User: The target is the stress-response A/B barrel domain-containing protein from Dysgonomonas, and the binder is a nanobody.
Target sequence: MKNLILLILLFLPLYACSDKSKQEKKEAESTNTNIRHVVVFNLKHELDDPKTAKFLEEGKERLTAIPEVKNFQVFRQVSKKTNFNFCFYMEFADSTAYKTYNDNPEHVKFVKERWETEVSDFMEIDLENYK
Starting nanobody sequence: QVQLVESGGGSVQAGGSLRLSCAASGSTSSIYAMGWFRQAPGKEREGVAALQVDGPYTYYANSVKGRFTVSLDNAKNTVYLQMNSLKPEDTALYYCAALTLAIGKFGRAELYNYWGQGTQVTVSA

Co-folded model of the target and the binder:
Amino acid sequence: MKNLILLILLFLPLYACSDKSKQEKKEAESTNTNIRHVVVFNLKHELDDPKTAKFLEEGKERLTAIPEVKNFQVFRQVSKKTNFNFCFYMEFADSTAYKTYNDNPEHVKFVKERWETEVSDFMEIDLENYK
Amino acid sequence: QVQLVESGGGSVQAGGSLRLSCAASGSTSSIYAMGWFRQAPGKEREGVAALQVDGPYTYYANSVKGRFTVSLDNAKNTVYLQMNSLKPEDTALYYCAALTLAIGKFGRAELYNYWGQGTQVTVSA
Repeated sequence: MKNLILLILLFLPLYACSDKSKQEKKEAESTNTNIRHVVVFNLKHELDDPKTAKFLEEGKERLTAIPEVKNFQVFRQVSKKTNFNFCFYMEFADSTAYKTYNDNPEHVKFVKERWETEVSDFMEIDLENYK
Repeated sequence: QVQLVESGGGSVQAGGSLRLSCAASGSTSSIYAMGWFRQAPGKEREGVAALQVDGPYTYYANSVKGRFTVSLDNAKNTVYLQMNSLKPEDTALYYCAALTLAIGKFGRAELYNYWGQGTQVTVSA
């Protein structure tokens, strides 16, 4: 339904230490601060145009190279409930990491060079654990 | 709710410059993008320039690219439109608008939820 938590939580291993309760609490709090950034979009290119595949591949390569970006994935949107064809999915450790990504020169460059010229419409959805 | 108040309109001769300001107040954390629209007499309202509040996306109409610059002062919740090399064709009532849906169609007036009352810009030959 709306539970993105089930899909993409990074599980950190427990470290051996003298305070197991404190360690478990820290790890749970770390995983609960993750931000999931979902962008559904259409391209100006036809679905079978080689430029479509090139855009998706280059977007993945360039955006994944940004250090704050975790678990980057490209999806085809398959529901008839919306008119968007594609999705970029990524995660950030927290809101600071997300802001650092937003301001990153390589992200800004990709937006100006490729996104603004080749994307016809898009919608951004940012998610965190409910609790 | 969001309130938008424009200022900075006026009359100038062709080739001149003006800077419009739009102060946002109220529920400003809900704003995804802010933009400038204009309406000349007998014309439809058209997008001029817009920016994403918390990200890199911008929009400029082709007719203003290179002459107009939109910018944001987050501390004051104020968006600006710097208009250089003004032409008589830029004469219009200029509106500030705020978009609360995270949809990347910044030039589409029908998607904007909040509007200012407008400030007149008149450019004489």
The structures and the effects on binding discussed here are all computed; none has been measured. The first step makes two mutations in CDR2, G55W and P56D. What do the old residues touch, and what happens?

Advisor: Counting sequentially along each chain, the nanobody's Gly55 only grazes the target's Asn102. Its neighbor Pro56 does more: it rests against the target's His107, Val108 and Val111, and its backbone hydrogen-bonds to Lys112. Together the mutations are predicted to weaken binding greatly, so the working design stays as it was. The model gives no reliable placement for either new residue, so there are no new contacts to read. One plausible factor is that Asp56 puts a negative charge where a nonpolar residue met two valines.

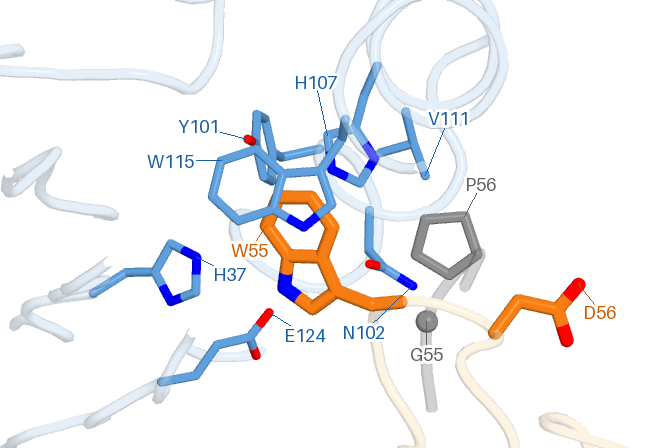
G55W and P56D near the target's Asn102, His107 and Val111, with old side chains in gray, new ones in orange and target residues in blue. Throughout, dashed lines are the polar contacts of just the one model drawn; the text counts only contacts that most of the models share.

User: Next, three mutations go into the working design: Y57L and T58N in CDR2, and G104I in CDR3. What are those positions doing beforehand?

Advisor: Tyr57 lies against the target's Val111, Trp115 and Phe122. Thr58 hydrogen-bonds to Lys112 through its side chain and to Glu116 through its backbone. Gly104 pairs backbone to backbone with Phe122, on a target strand. Predicted affinity falls steeply with the three changes, and none is kept. Their new positions are too uncertain to interpret. Ile104 may be part of the trouble, since it adds bulk where glycine has no side chain, but the step can't separate the three.

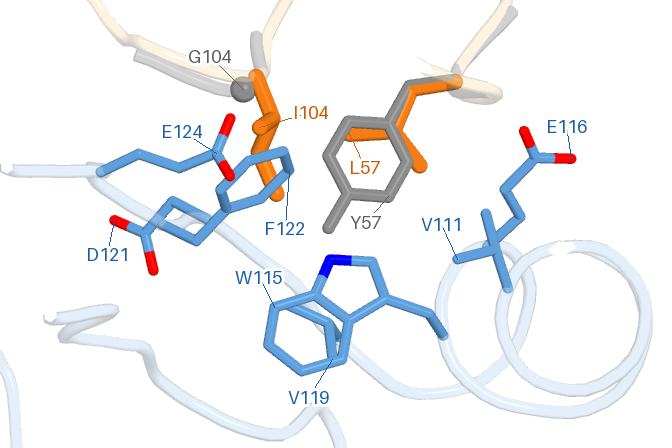
Y57L and G104I laid onto the working design's pose, near the target's Val111, Trp115 and Phe122.

User: The following step stays within CDR3, with A102I and G104R. What is at stake there?

Advisor: Both residues pair with the target through their backbones, Ala102 with Glu124 and Gly104 with Phe122. Ala102 also sits against Glu124. The pair of mutations is computed to be highly unfavorable, and the working design is unchanged. No dependable contacts can be assigned to Ile102 or Arg104. Both are much larger than the residues they replace, which may disturb the close backbone pairing.

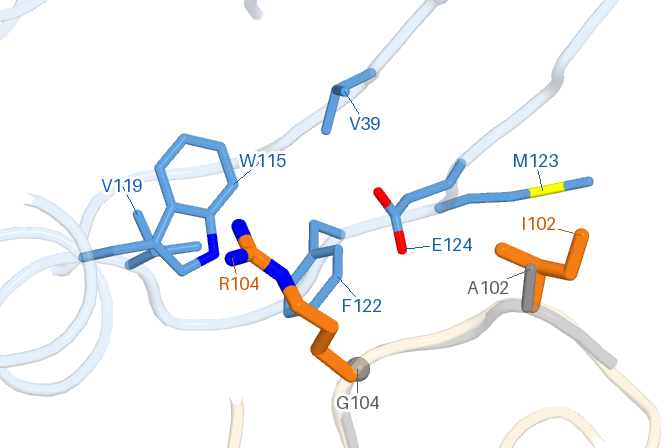
A102I and G104R laid onto the working design's pose, near the target's Phe122, Met123 and Glu124.

User: Now P56K is combined with I103F and G104M. What do the original residues contribute?

Advisor: Pro56 covers His107, Val108 and Val111 on the target and hydrogen-bonds to Lys112 through its backbone. Ile103, in CDR3, has only slight contact with the target's Phe122 and Met123, while Gly104 holds its backbone pairing with Phe122. This combination is predicted to be severely damaging, so all three mutations are dropped. The modelled interface is too unsure to show what the new side chains touch. As a likely contributor, Lys56 would set a charge against the nonpolar valines.

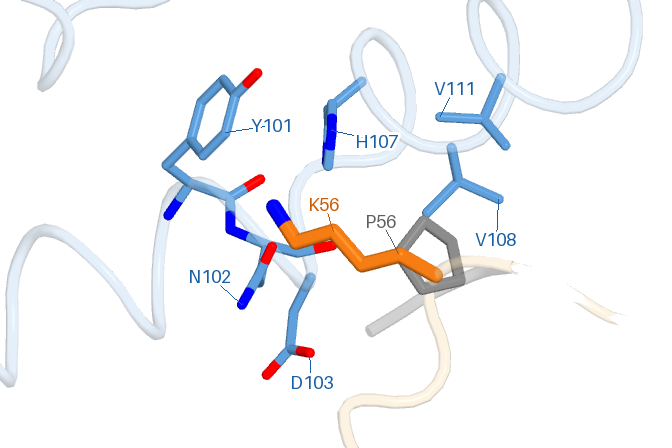
P56K laid onto the working design's pose, near the target's His107, Val108 and Val111.

User: What about Y57W, I103P and G104V, again made in the working design?

Advisor: Before the change, Tyr57 is in contact with the target's Val111, Trp115 and Phe122, Ile103 lightly meets Phe122 and Met123, and Gly104 pairs with the backbone of Phe122. The trio is predicted to diminish binding by a large margin, and the working design carries on without it. Again, the new residues have no trustworthy placement. Pro103 could matter here, because proline is rigid and sits between two residues whose backbones pair with the target. The separate effect of Trp57 remains unknown.

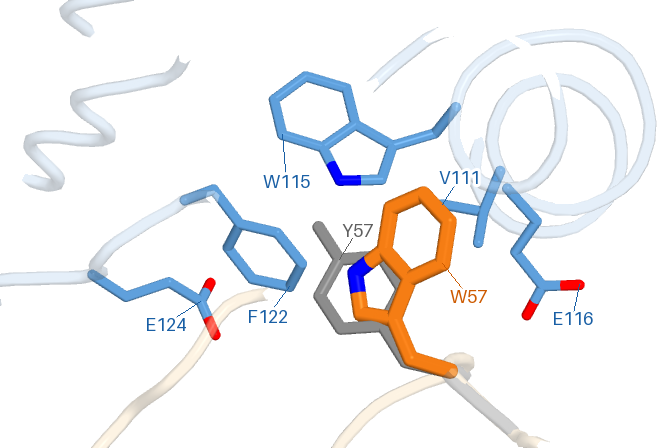
Y57W laid onto the working design's pose, near the target's Val111, Trp115 and Phe122.

User: The next set is D54Y, P56E and G104Y. What does Asp54 do?

Advisor: Asp54, in CDR2, hydrogen-bonds to the target's Asn102 through its backbone. Pro56 still lies on His107, Val108 and Val111 and bonds to Lys112 through its backbone, and Gly104 still pairs with Phe122. With all three replaced, binding is predicted to weaken drastically, and the working design remains in place. The model can't position the replacements with confidence. Glu56 may be poorly suited for the same reason as other charged residues there: its neighbors on the target include two valines.

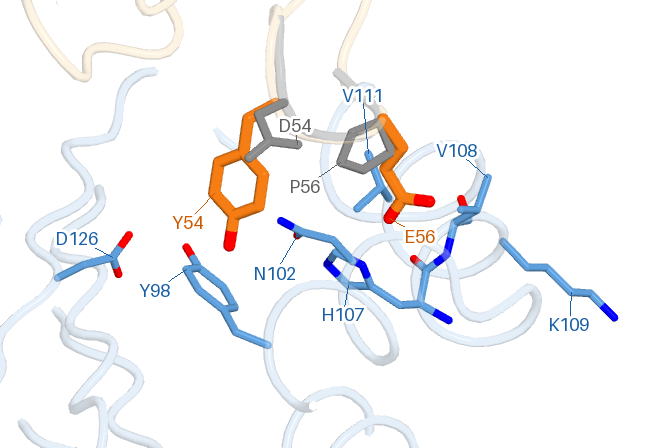
D54Y and P56E laid onto the working design's pose, near the target's Asn102, His107, Val108 and Val111.

User: Then come two CDR3 mutations, I103Y and N113D. Do the old residues reach the target?

Advisor: Ile103 does so only lightly, at Phe122 and Met123. Asn113 has no lasting contact with the target. The step is predicted to strengthen binding, and both mutations join the working design. Tyr103 now lies against the target's Phe84 and Met123, probably because its larger aromatic side chain offers more surface to these nonpolar residues. Asp113 still touches nothing on the target, so whether it helps is unclear.

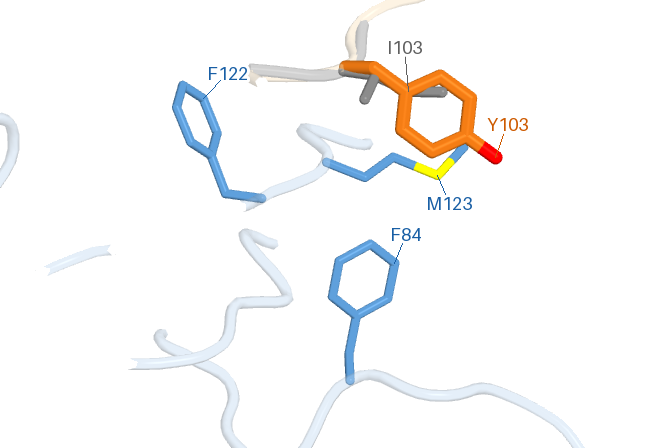
I103Y near the target's Phe84, Phe122 and Met123.

User: Starting from that updated design, the step is Q52K, Y57F and A102S. What are the contacts before it?

Advisor: Gln52, in CDR2, hydrogen-bonds to the target's Glu124. Tyr57 contacts Val111, Trp115, Glu116 and Phe122. Ala102 pairs with Glu124 through its backbone and rests against it. As a set, the mutations are computed to be favorable, and all three are carried forward. Lys52 forms a salt bridge with Glu124, a natural match of opposite charges. Phe57 keeps every contact Tyr57 had, and Ser102 keeps the backbone pairing while its side chain adds a hydrogen bond to the backbone of Glu124. Asp54 also gains a hydrogen bond to Asn102. Which change matters most isn't resolved.

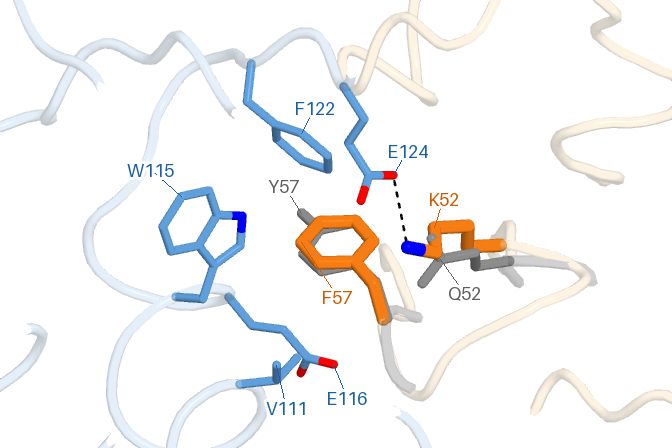
Q52K and Y57F near the target's Val111, Trp115, Phe122 and Glu124.

User: Now G55Q and P56G are tried in the working design. What is there to gain or lose?

Advisor: Gly55 has slight contact with the target's Asn102, whereas Pro56 covers His107, Val108 and Val111 and bonds to Lys112 through its backbone. Predicted affinity drops sharply, so the working design keeps Gly55 and Pro56. Here the new contacts can be read. Gln55 still just grazes Asn102, but Gly56 gives up all of proline's contacts and has only a faint touch on Glu116. Asp54 also loses a hydrogen bond to Asn102. The likeliest reason is the missing nonpolar surface at position 56, since glycine has no side chain to supply it.

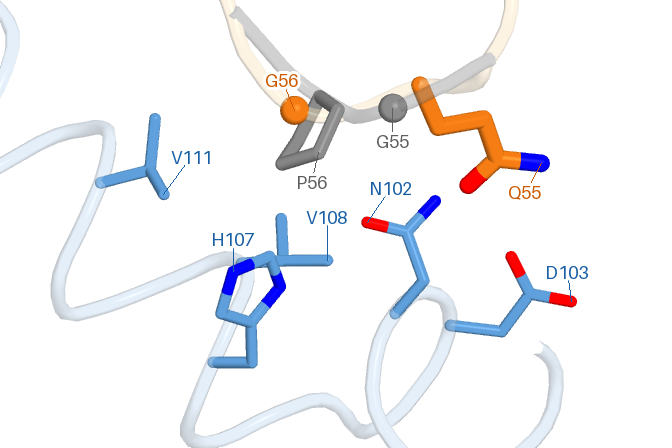
G55Q and P56G near the target's Asn102, His107, Val108 and Val111.

User: The next combination is P56W, S102R and Y103P. What do these three hold onto?

Advisor: Pro56 has its usual contacts with His107, Val108, Val111 and Lys112. Ser102 makes two kinds of hydrogen bond to the target's Glu124, one from backbone to backbone and one from its side chain to that residue's backbone. Tyr103 lies against Phe84, Phe122 and Met123 and hydrogen-bonds to Asp121. Replacing all three is predicted to be heavily damaging, and the working design doesn't change. The new contacts can't be resolved. Losing Tyr103 probably costs something, as proline has neither an aromatic ring nor a hydroxyl to replace it.

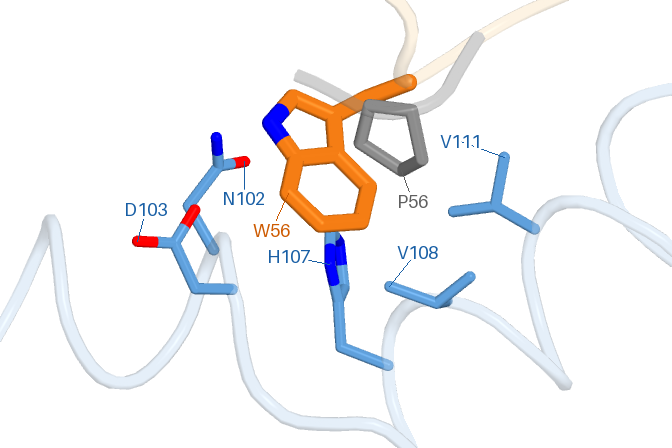
P56W near the target's His107, Val108 and Val111.

User: How do S102R and G104D fare together?

Advisor: Both positions are tied to a target strand: Ser102 by its backbone and side-chain hydrogen bonds to the backbone of Glu124, Gly104 by its backbone pairing with Phe122. The double mutation is predicted to weaken binding severely, and the working design retains Ser102 and Gly104. Neither new residue is placed reliably. A reasonable inference is that side chains this much larger crowd the paired backbones, though the two effects can't be separated.

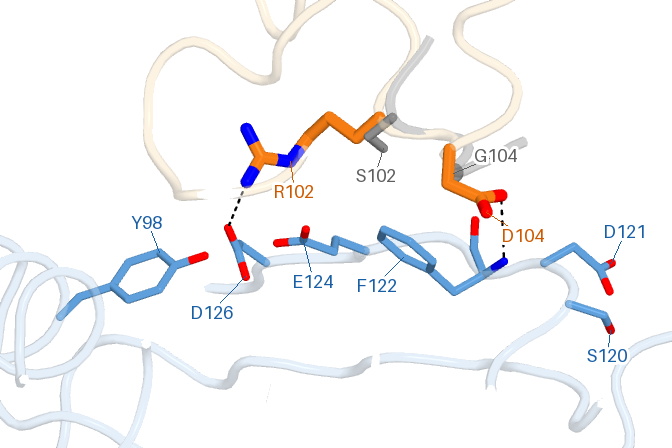
S102R and G104D near the target's Asp121, Phe122 and Glu124.

User: Next are I31L in CDR1 and T58E in CDR2. What do they start from?

Advisor: Ile31 has no steady contact with the target. Thr58 hydrogen-bonds to Lys112 and Glu116 with its side chain, and to Glu116 with its backbone as well. The pair is predicted to be advantageous, and both mutations enter the working design. Glu58 forms a salt bridge with Lys112 and keeps the backbone bond to Glu116. The opposite charges offer a likely reason for the gain, even though Asp54 loses a hydrogen bond to Asn102 and Pro56 loses its backbone bond to Lys112. Leu31 remains off the target, so its share is unknown.

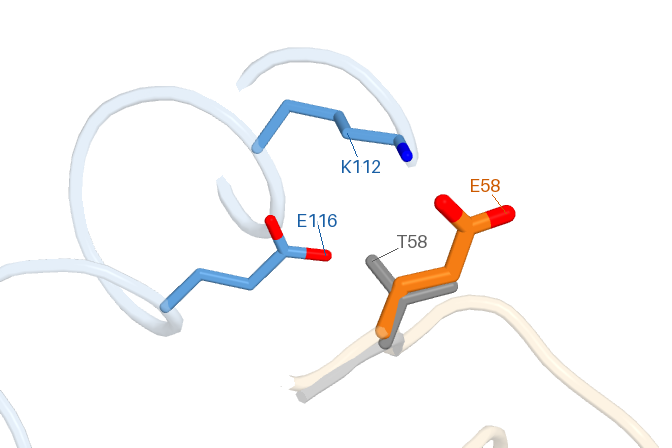
T58E near the target's Lys112 and Glu116.

User: In that design, T100K and K105Y change CDR3. What are the old roles?

Advisor: Thr100 doesn't touch the target in any steady way. Lys105 sits against Asp121, and its side chain hydrogen-bonds to the backbone of Ser120. The two mutations are computed to be very unfavorable, so the working design keeps its threonine and lysine. Tyr105 still lies against Asp121, but the bond to Ser120 is gone, and so is the positive charge beside an acidic residue. That may explain part of the loss. Lys100 makes no steady contact either, so the contacts don't fully account for so large an effect.

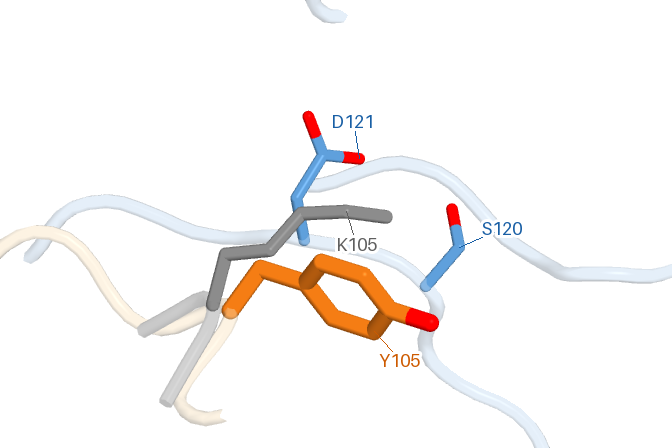
K105Y near the target's Ser120 and Asp121.

User: The step after that is D54Y, S102W and G104Y. What do those residues provide?

Advisor: All three bind through their backbones: Asp54 to the target's Asn102, Ser102 to Glu124 and Gly104 to Phe122. Ser102 adds its side-chain bond to the backbone of Glu124. Binding is predicted to diminish profoundly when they are replaced together, and the working design is left alone. The model offers no firm contacts for the new residues. Three bulky aromatics in place of small side chains, or none, may simply not fit so close to the target.

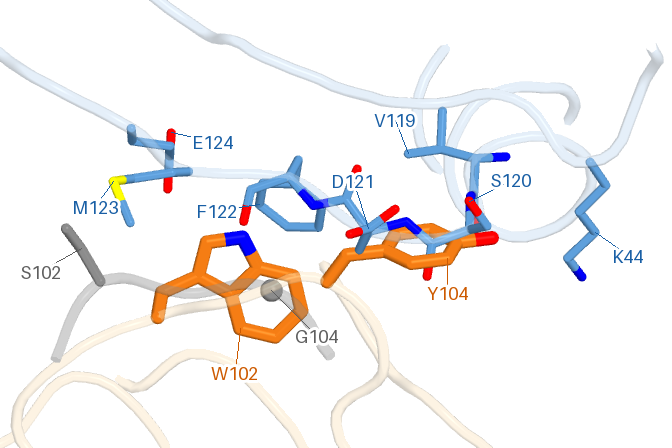
S102W and G104Y laid onto the working design's pose, near the target's Asp121, Phe122 and Glu124.

User: What is the result for G55E, F57L and G104V?

Advisor: In the working design, Gly55 now has a backbone hydrogen bond to the target's Asn102. Phe57 lies against Val111, Trp115, Glu116 and Phe122, and Gly104 pairs with the backbone of Phe122. Predicted affinity falls a long way, and the three mutations are set aside. Their contacts can't be read with confidence. Leu57 is nonpolar like phenylalanine but lacks its aromatic ring, which may matter beside Trp115 and Phe122. The other two changes could be equally responsible.

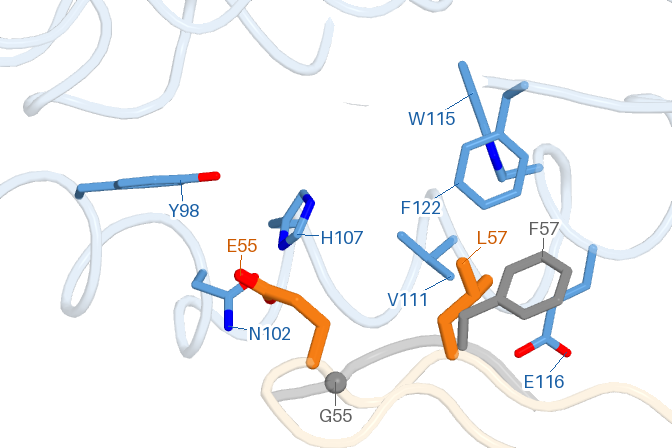
G55E and F57L laid onto the working design's pose, near the target's Asn102, Val111, Trp115 and Phe122.

User: And K105Y paired with L111Y?

Advisor: Lys105 has the same role as before, lying against Asp121 and bonding through its side chain to the backbone of Ser120. Leu111, also in CDR3, has no steady contact with the target. The pair is predicted to weaken binding, plainly though not drastically, and the working design stands. Tyr105 keeps contact with Asp121 but loses the bond to Ser120, and Tyr103 loses its hydrogen bond to Asp121. Fewer polar contacts probably explain some of the decline. Tyr111 stays clear of the target, so its part is uncertain.

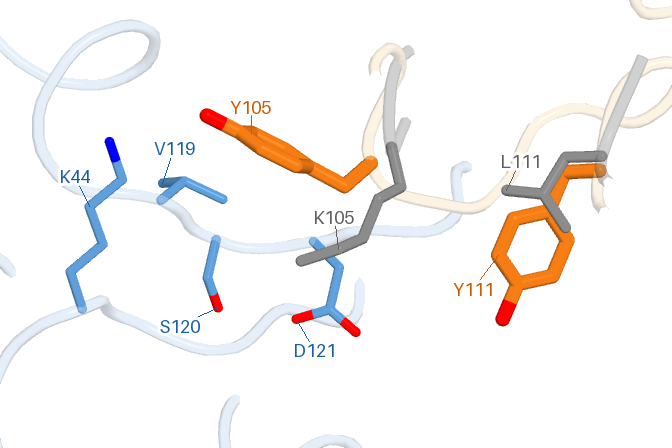
K105Y and L111Y near the target's Ser120 and Asp121.

User: That was the last step. Which design comes out best?

Advisor: The best is the working design as it stood after I31L and T58E. It also carries Q52K, Y57F, A102S, I103Y and N113D, and it is predicted to bind far more strongly than the starting nanobody. The model is only moderately confident in its interface.
Final nanobody sequence: QVQLVESGGGSVQAGGSLRLSCAASGSTSSLYAMGWFRQAPGKEREGVAALKVDGPFEYYANSVKGRFTVSLDNAKNTVYLQMNSLKPEDTALYYCAALTLSYGKFGRAELYDYWGQGTQVTVSA

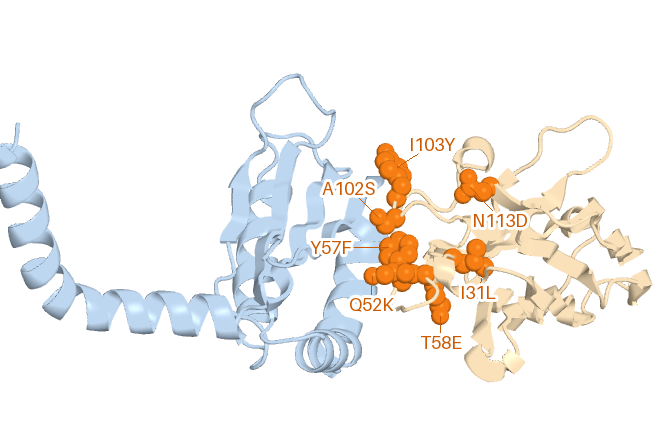
The whole final complex, with the target in pale blue, the nanobody in pale orange and the side chains that differ from the start shown as orange spheres.

User: So what does this target want from a binder?

Advisor: The predictions favor matching each part of the surface with its own chemistry.

The nonpolar patch around the target's Val111, Trp115 and Phe122 favors an aromatic residue at nanobody position 57. Tyrosine and phenylalanine both serve, while leucine and tryptophan appear only in combinations that fail. Beside it, Pro56 suits His107, Val108 and Val111. Aspartate, glutamate, lysine, glycine and tryptophan all occur there in steps with large predicted losses, always alongside other mutations.

The charged residues favor opposite charges: Lys52 for Glu124, Glu58 for Lys112, and Lys105 near Asp121. Tyrosine at 105 is in two steps that are predicted to weaken binding, by different amounts.

Along the target strand from Ser120 to Glu124, small residues at 102 and 104 go with intact backbone pairing. Serine does well at 102, whereas isoleucine, arginine and tryptophan appear only in failing sets. Every step that replaces Gly104 is predicted to do badly, though never with that mutation alone. Between them, Tyr103 reaches Phe84 and Met123, and proline there is best avoided.

Near Asn102, keeping Asp54 and Gly55 is the safer choice, since every set that alters either one fails. Tyr32 contacts Glu124 throughout and is never varied, so its importance is untested.